Client: The target is the probable thiol:disulfide interchange protein DsbC from Moraxella.

Target sequence: MFKKLLCCSLLLCASVAYADRLWQSLNLKNSLVFKKGRGEQQAAMITDINCGYCRMLEKELDQIDNVTIYKFLTPLQGGYSQSVSIWCAANRNSAYVRSTQLQEAPKVASCSNPISSNLAWFYKKQLVGTPALIKPNGEIKYGHATKEEIKQWLKSR

Starting binder: MKEREEELRKELYSFFKENREDLKPGSIPTLHYDQPKGQEILKKYNASPEEFFKYLMLYKDKYQ

Folding the sequences together gives this model.
């Protein structure tokens, strides 16, 4: 009983420590910043422009106000060069929106970029897929969610 | 530096080719990072995780 309780406590402590370190481990300078309204609620999105569920989630996120979303290009499905081109575009937010909403190929561009660092971070933090939404408290929501589910999730602490 | 990068890429691409069934569209390819052969290549070239994942995703782009 003591060893089982200690193991359960260690798992719970590890989960909390992992959650606290997850948000703090994000390098927000490596993100595309999408602020809507006053942007008081914060989330990070691990996104892949070639992932269908990421495109579905974008349609739900577009309907949410008062949020700042830090979007990390993480090309797990391929399109590494496409993600570099988006980052290196003159207006990277516009290039992202065109690529996800219109499935428009980005104009080829190259520059110093964080794409490989985003991929390494994804691995180091043992994330399991895209899309992933992350709150400052370290909670992760994977996959598709409706705008109502996302709104409620953003309000909970 | 350029010669090292080309040699690293060639060895990684050979490793990825051996495991291409796991690199199909929809797969999560990051699990190959821990394989001993991949780690041996990284040690040989003193290569970073960033270099591994860069070349992995570039390789995957060719074989979608």
């Amino acid at each position: 009983m003591f060893k089982k309780l200690l193991c359960c406590s260690l798992l719970l402590c590890a989960s909390v420590a992992y959650a606290d370190r997850l948000w703090q481990s994000l390098n927000l300078k490596n993100s595309l910043v999408f602020k809507k309204g006053r942007g008081e609620q914060q989330a990070a999105m691990i996104t892949d422009i070639n992932c269908g569920y990421c495109r579905m989630l974008e349609k739900e996120l577009d309907q949410i106000d008062n949020v700042t979303i830090y979007k990390f290009l993480t090309p797990l499905q391929g399109g590494y060069s496409q993600s570099v081109s988006i980052w290196c575009a003159a207006n990277r937010n516009s290039a992202y929106v065109r690529s996800t909403q219109l499935q428009e190929a980005p104009k080829v561009a190259s520059c110093s970029n964080p794409i490989s660092s985003n991929l390494a971070w994804f691995y180091k933090k043992q994330l399991v897929g895209t899309p992933a939404l992350i709150k400052p408290n370290g909670e992760i929501k994977y996959g598709h969610a409706t705008k109502e589910e996302i709104k409620q999730w953003l309000k909970s602490r | 530096m350029k010669e090292r990068e080309e040699e690293l890429r060639k060895e990684l691409y050979s490793f990825f080719k051996e495991n291409r069934e796991d690199l199909k569209p929809g797969s999560i390819p990051t699990l190959h990072y821990d394989q001993p052969k991949g780690q041996e290549i990284l040690k040989k070239y003193n290569a970073s995780p960033e270099e591994f994942f860069k070349y992995l995703m570039l390789y995957k782009d060719k074989y979608q």

All structures and outcomes here are computed predictions, untested by experiment.

What happens with Y to Q at position 33 of the binder?

Consultant: It ranks lower than the starting design, which remains the parent sequence. Neither has a reliable placement on the target, so the cost of losing this loop's aromatic ring cannot be traced to a contact.

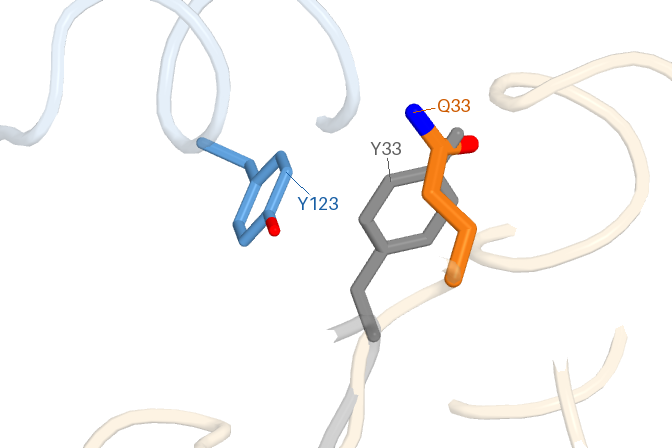
Y to Q at position 33 near target Y123, with the old side chain gray, the new one orange and target residues blue. Dashes in these pictures mark polar contacts in a single prediction; only those that persist from model to model count as bonds in the text.

Client: How about E to F at position 50 with F to I at position 53?

Consultant: The pair is predicted to be harmful and is dropped. It makes the binder's third helix more hydrophobic without settling the pose, and neither edit can be blamed alone.

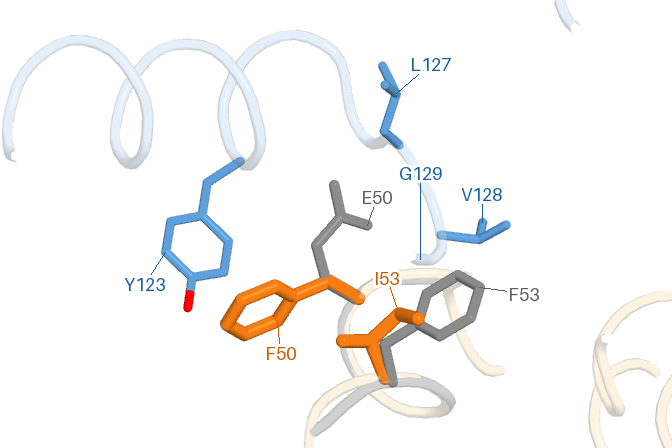
E to F at position 50 and F to I at position 53, with the old binder laid onto the new pose near target Y123, L127, V128 and G129.

Client: And K to I at position 54?

Consultant: This variant also ranks lower. A branched hydrocarbon replaces a positive charge on the third helix, and the binder's placement stays uncertain.

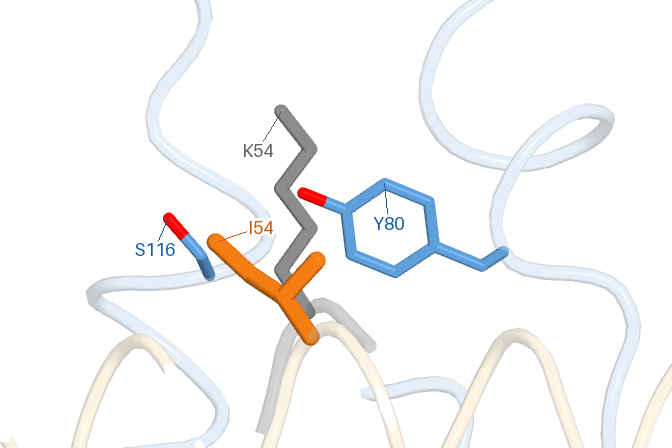
K to I at position 54, near target Y80 and S116.

Client: What about K to P at position 54 with L to Y at position 58?

Consultant: Together they are predicted to be harmful. Proline tends to disrupt helices, which may contribute, but there is no dependable pose and the two effects cannot be separated.

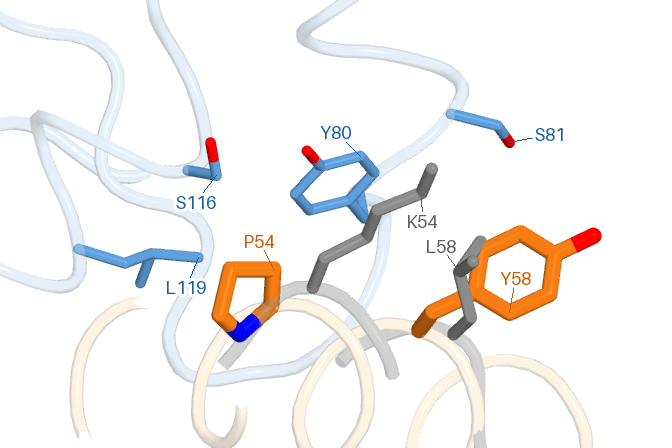
K to P at position 54 and L to Y at position 58, near target Y80, S81, S116 and L119.

Client: What does T to Y at position 30 do?

Consultant: It is predicted to be harmless, ranking about level with the parent sequence, which stays. The larger loop residue seems tolerated but does not anchor the binder.

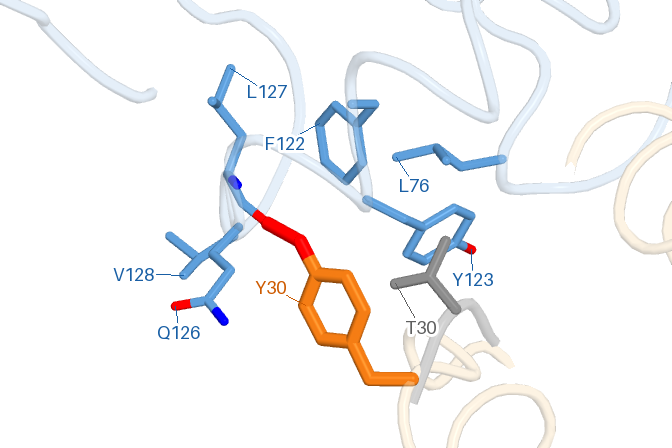
T to Y at position 30, near target L76, F122, Y123 and V128.

Client: And M to R at position 57?

Consultant: That ranks lower. A nonpolar side chain on the third helix becomes charged, with no trustworthy interface to show why it matters.

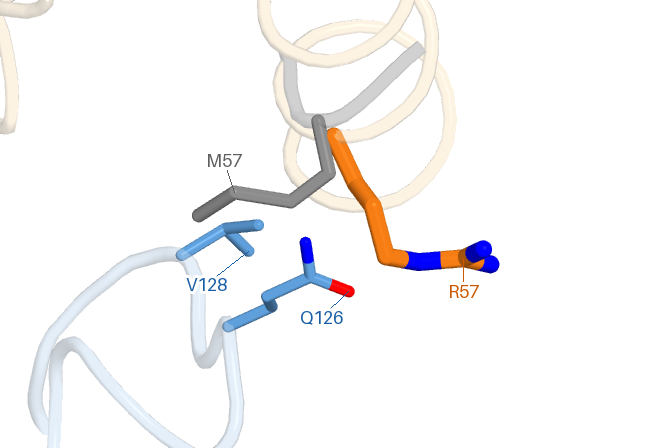
M to R at position 57, with the old binder laid onto the new pose near target Q126 and V128.

Client: Suppose we combine E to D at position 50 and K to W at position 54?

Consultant: The combination is predicted to be harmful. A shorter acid and a bulky ring on the same helix face leave the docking unresolved, so the cause is unclear.

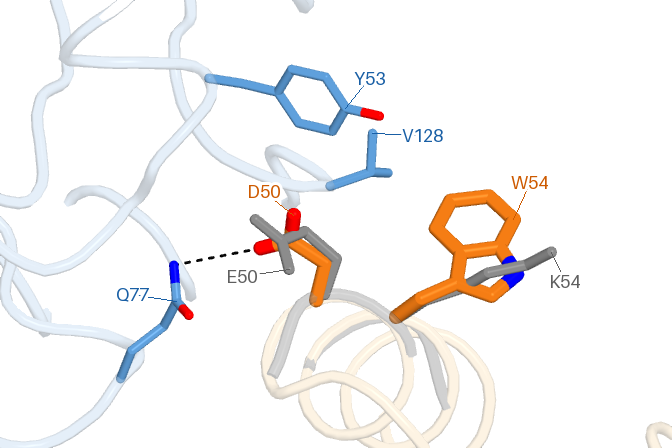
E to D at position 50 and K to W at position 54, with the old binder laid onto the new pose near target Y53, Q77 and V128.

Client: How does L to V at position 58 fare?

Consultant: Lower than the parent sequence. Valine is shorter and less suited to helices, though without a credible pose that is only a possible reason.

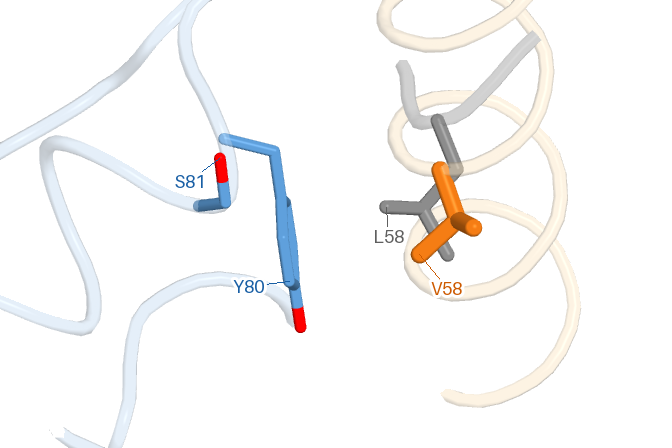
L to V at position 58, near target Y80 and S81.

Client: What about P to M at position 25 with L to E at position 58?

Consultant: This variant ranks lower, so the starting design is still the parent sequence. It loosens a loop and adds charge to the third helix, but no reliable contacts emerge to explain the result.

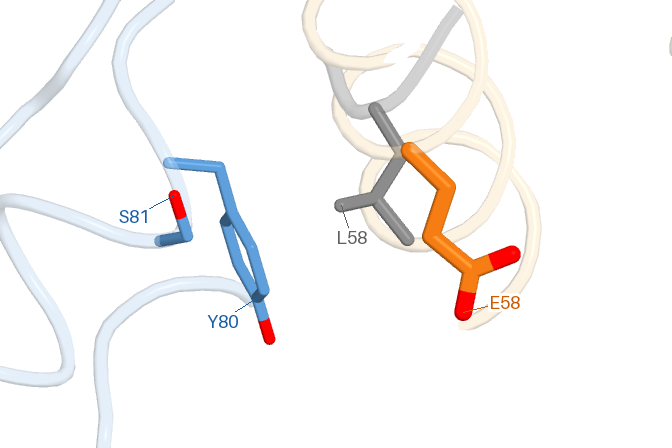
L to E at position 58, near target Y80 and S81.

Client: And D to E at position 34 with M to F at position 57?

Consultant: The pair is predicted to be helpful, and both edits enter the parent sequence. The binder now has a defined pose. Its F57 rests against target L76, Y80 and L119, a hydrophobic patch that suits an aromatic ring. In the binder's loop, the longer E34 lies against target Y123 and hydrogen-bonds to it. Either edit or both could be responsible.

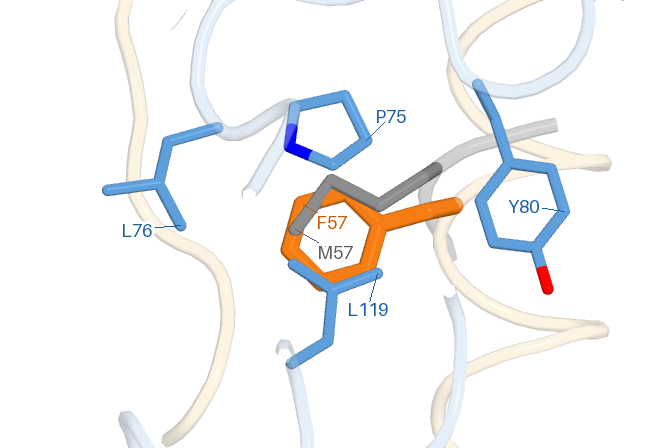
M to F at position 57, near target P75, L76, Y80 and L119.

Client: What comes of G to T at position 26 with D to T at position 61?

Consultant: They rank far lower and are discarded. Binder G26 only grazes target Q77, but D61 sits against target G78 and G79 and hydrogen-bonds to the backbone of G79 and Y80. With the threonines, the pose becomes unreliable. Losing a carboxylate suited to backbone NH groups is a plausible cause, although replacing a flexible loop glycine may also hurt.

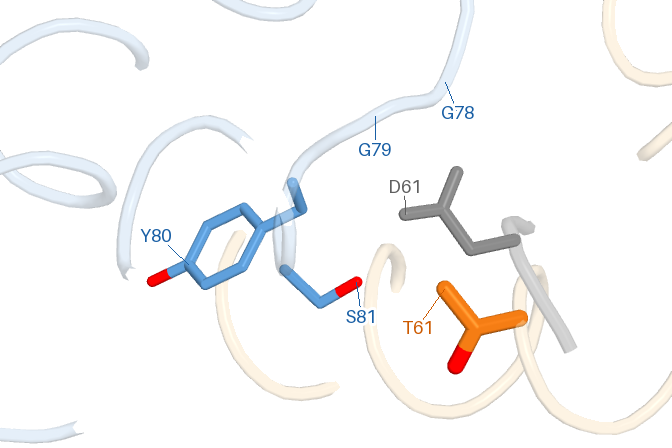
D to T at position 61, near target G78, G79, Y80 and S81.

Client: How about L to I at position 31?

Consultant: It ranks far higher and is carried forward. Neither side chain makes lasting contact with the target, so the effect looks indirect, perhaps through isoleucine's branching reshaping the loop. Binder I28 gains contact with target L76, and the backbone of binder P29 hydrogen-bonds to target Y123. Meanwhile binder T30 leaves Y123, and binder K60 loses its hydrogen bond to the L76 backbone.

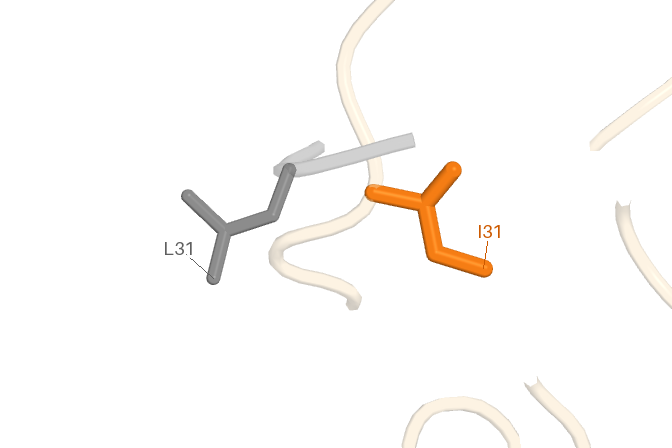
L to I at position 31, with no target residue close enough to draw.

Client: And K to H at position 60?

Consultant: This edit is predicted to be very harmful, so lysine stays. Binder K60 brushes target L76 and Q77, while histidine brushes L76 and G78. Elsewhere, binder F53 loses contact with target L119. The shorter, stiffer side chain may shift the helix, but such light contacts do not fully explain so large a drop.

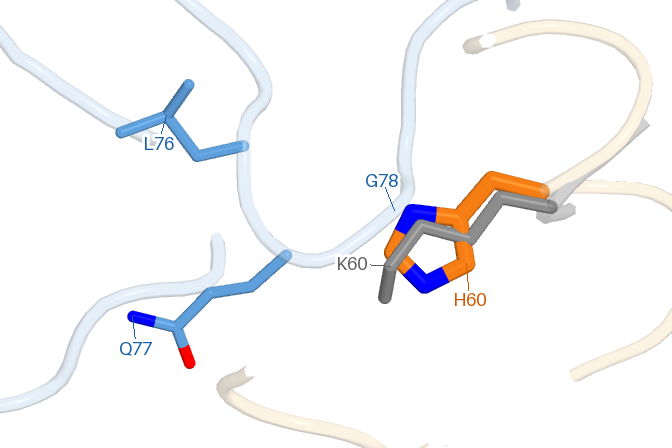
K to H at position 60, near target L76, Q77 and G78.

Client: What does F to Y at position 53 do?

Consultant: The variant ranks higher and becomes the parent sequence. Binder F53 lies against L119, A120 and Y123 on a target helix, and tyrosine keeps the latter two. Binder H32 gains a hydrogen bond to the Y123 backbone, and binder K60 settles against target Q77. No hydrogen bond to the target appears for the new hydroxyl, so the benefit may come from reseating the binder.

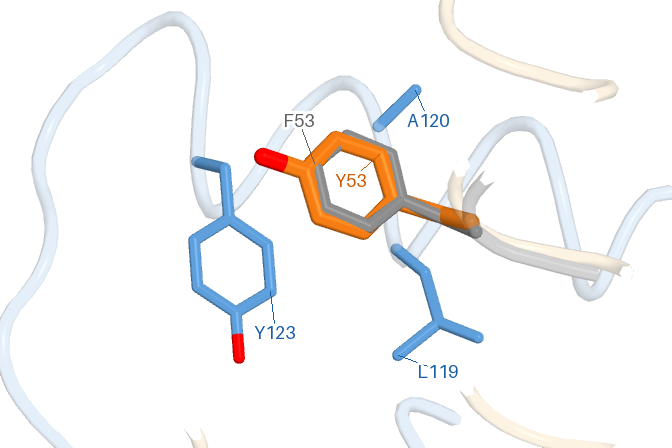
F to Y at position 53, near target L119, A120 and Y123.

Client: What about E to K at position 40?

Consultant: The ranking is essentially unchanged, and the edit is not kept. This site on the binder's second helix has no persistent target contact with either charge, which probably explains the indifference.

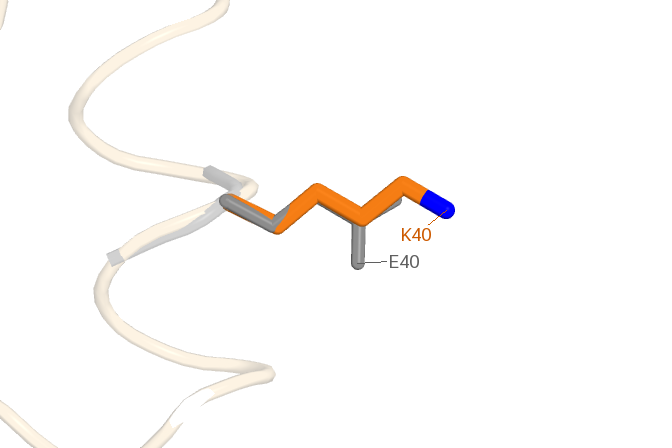
E to K at position 40, with no target residue close enough to draw.

Client: And Q to K at position 39?

Consultant: It is predicted to be harmless but brings no gain, so the parent sequence stands. Neither glutamine nor lysine at this second-helix site steadily engages the target.

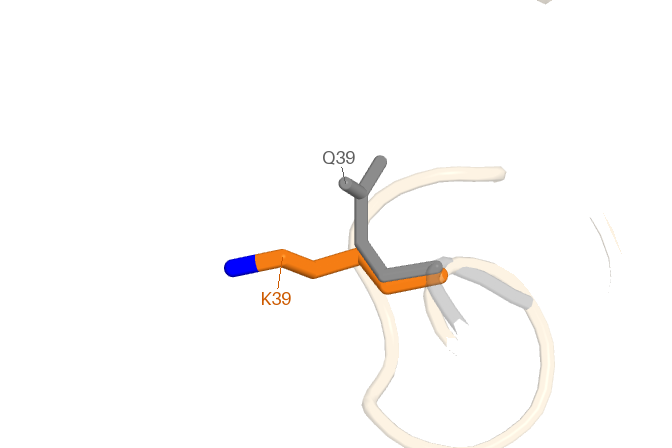
Q to K at position 39, with no target residue close enough to draw.

Client: How does F to K at position 57 fare?

Consultant: It ranks far lower and is rejected. Binder F57 contacts target L76, Y80, L119 and Y123, and with lysine the pose is no longer dependable. A charge likely fits poorly among these nonpolar and aromatic groups, consistent with arginine's earlier result.

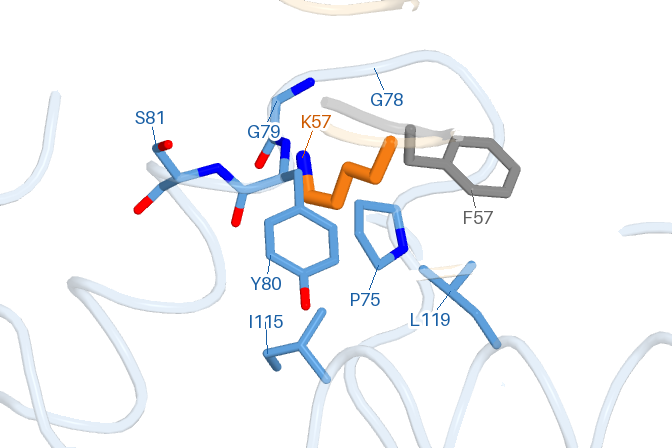
F to K at position 57, with the variant laid onto the earlier pose near target P75, G78, G79, Y80 and L119.

Client: Which design is best overall?

Consultant: The one carrying D to E at position 34, M to F at position 57, L to I at position 31 and F to Y at position 53. It ranks far higher than the start, and its predicted interface is confident.

Final sequence: MKEREEELRKELYSFFKENREDLKPGSIPTIHYEQPKGQEILKKYNASPEEFYKYLFLYKDKYQ

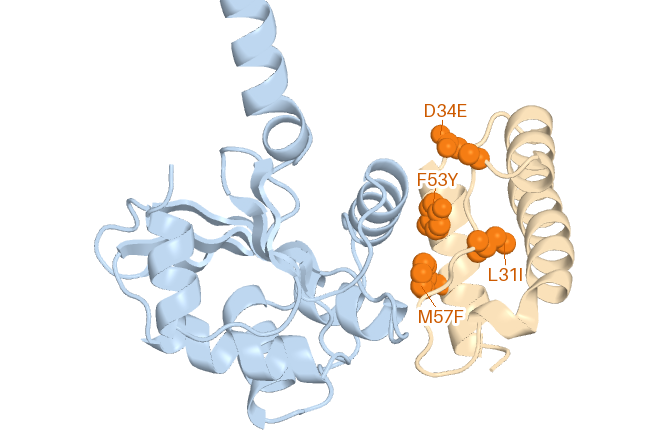
The final complex, with the target pale blue, the binder pale orange and side chains that differ from the start as orange spheres.

Client: What does this target want from a binder?

Consultant: The predictions favor aromatic rings on the binder's third helix: F57 against target L76, Y80, L119 and Y123, and Y53 against target A120 and Y123. Around them, binder K54 and L58 contact target Y80, binder E50 meets target S116, S117 and A120, and the long K60 reaches target Q77. Binder D61 offers a short acid to the backbone of target G79 and Y80, though it is never edited alone.

In the binder's loop, they favor isoleucine at position 31, apparently supporting hydrophobic I28 against target L76 and the P29 backbone bond to target Y123. Binder H32 also hydrogen-bonds to the Y123 backbone. Binder E34 is retained but is not among the final contacts, so its own value is uncertain.

They disfavor a positive charge at binder position 57, histidine at 60, and the paired threonines at 26 and 61. Edits involving 33, 50, 54 and 58 also rank lower, but only in designs lacking a settled pose, so they are weaker guides. Lysine at 39 or 40 makes little predicted difference.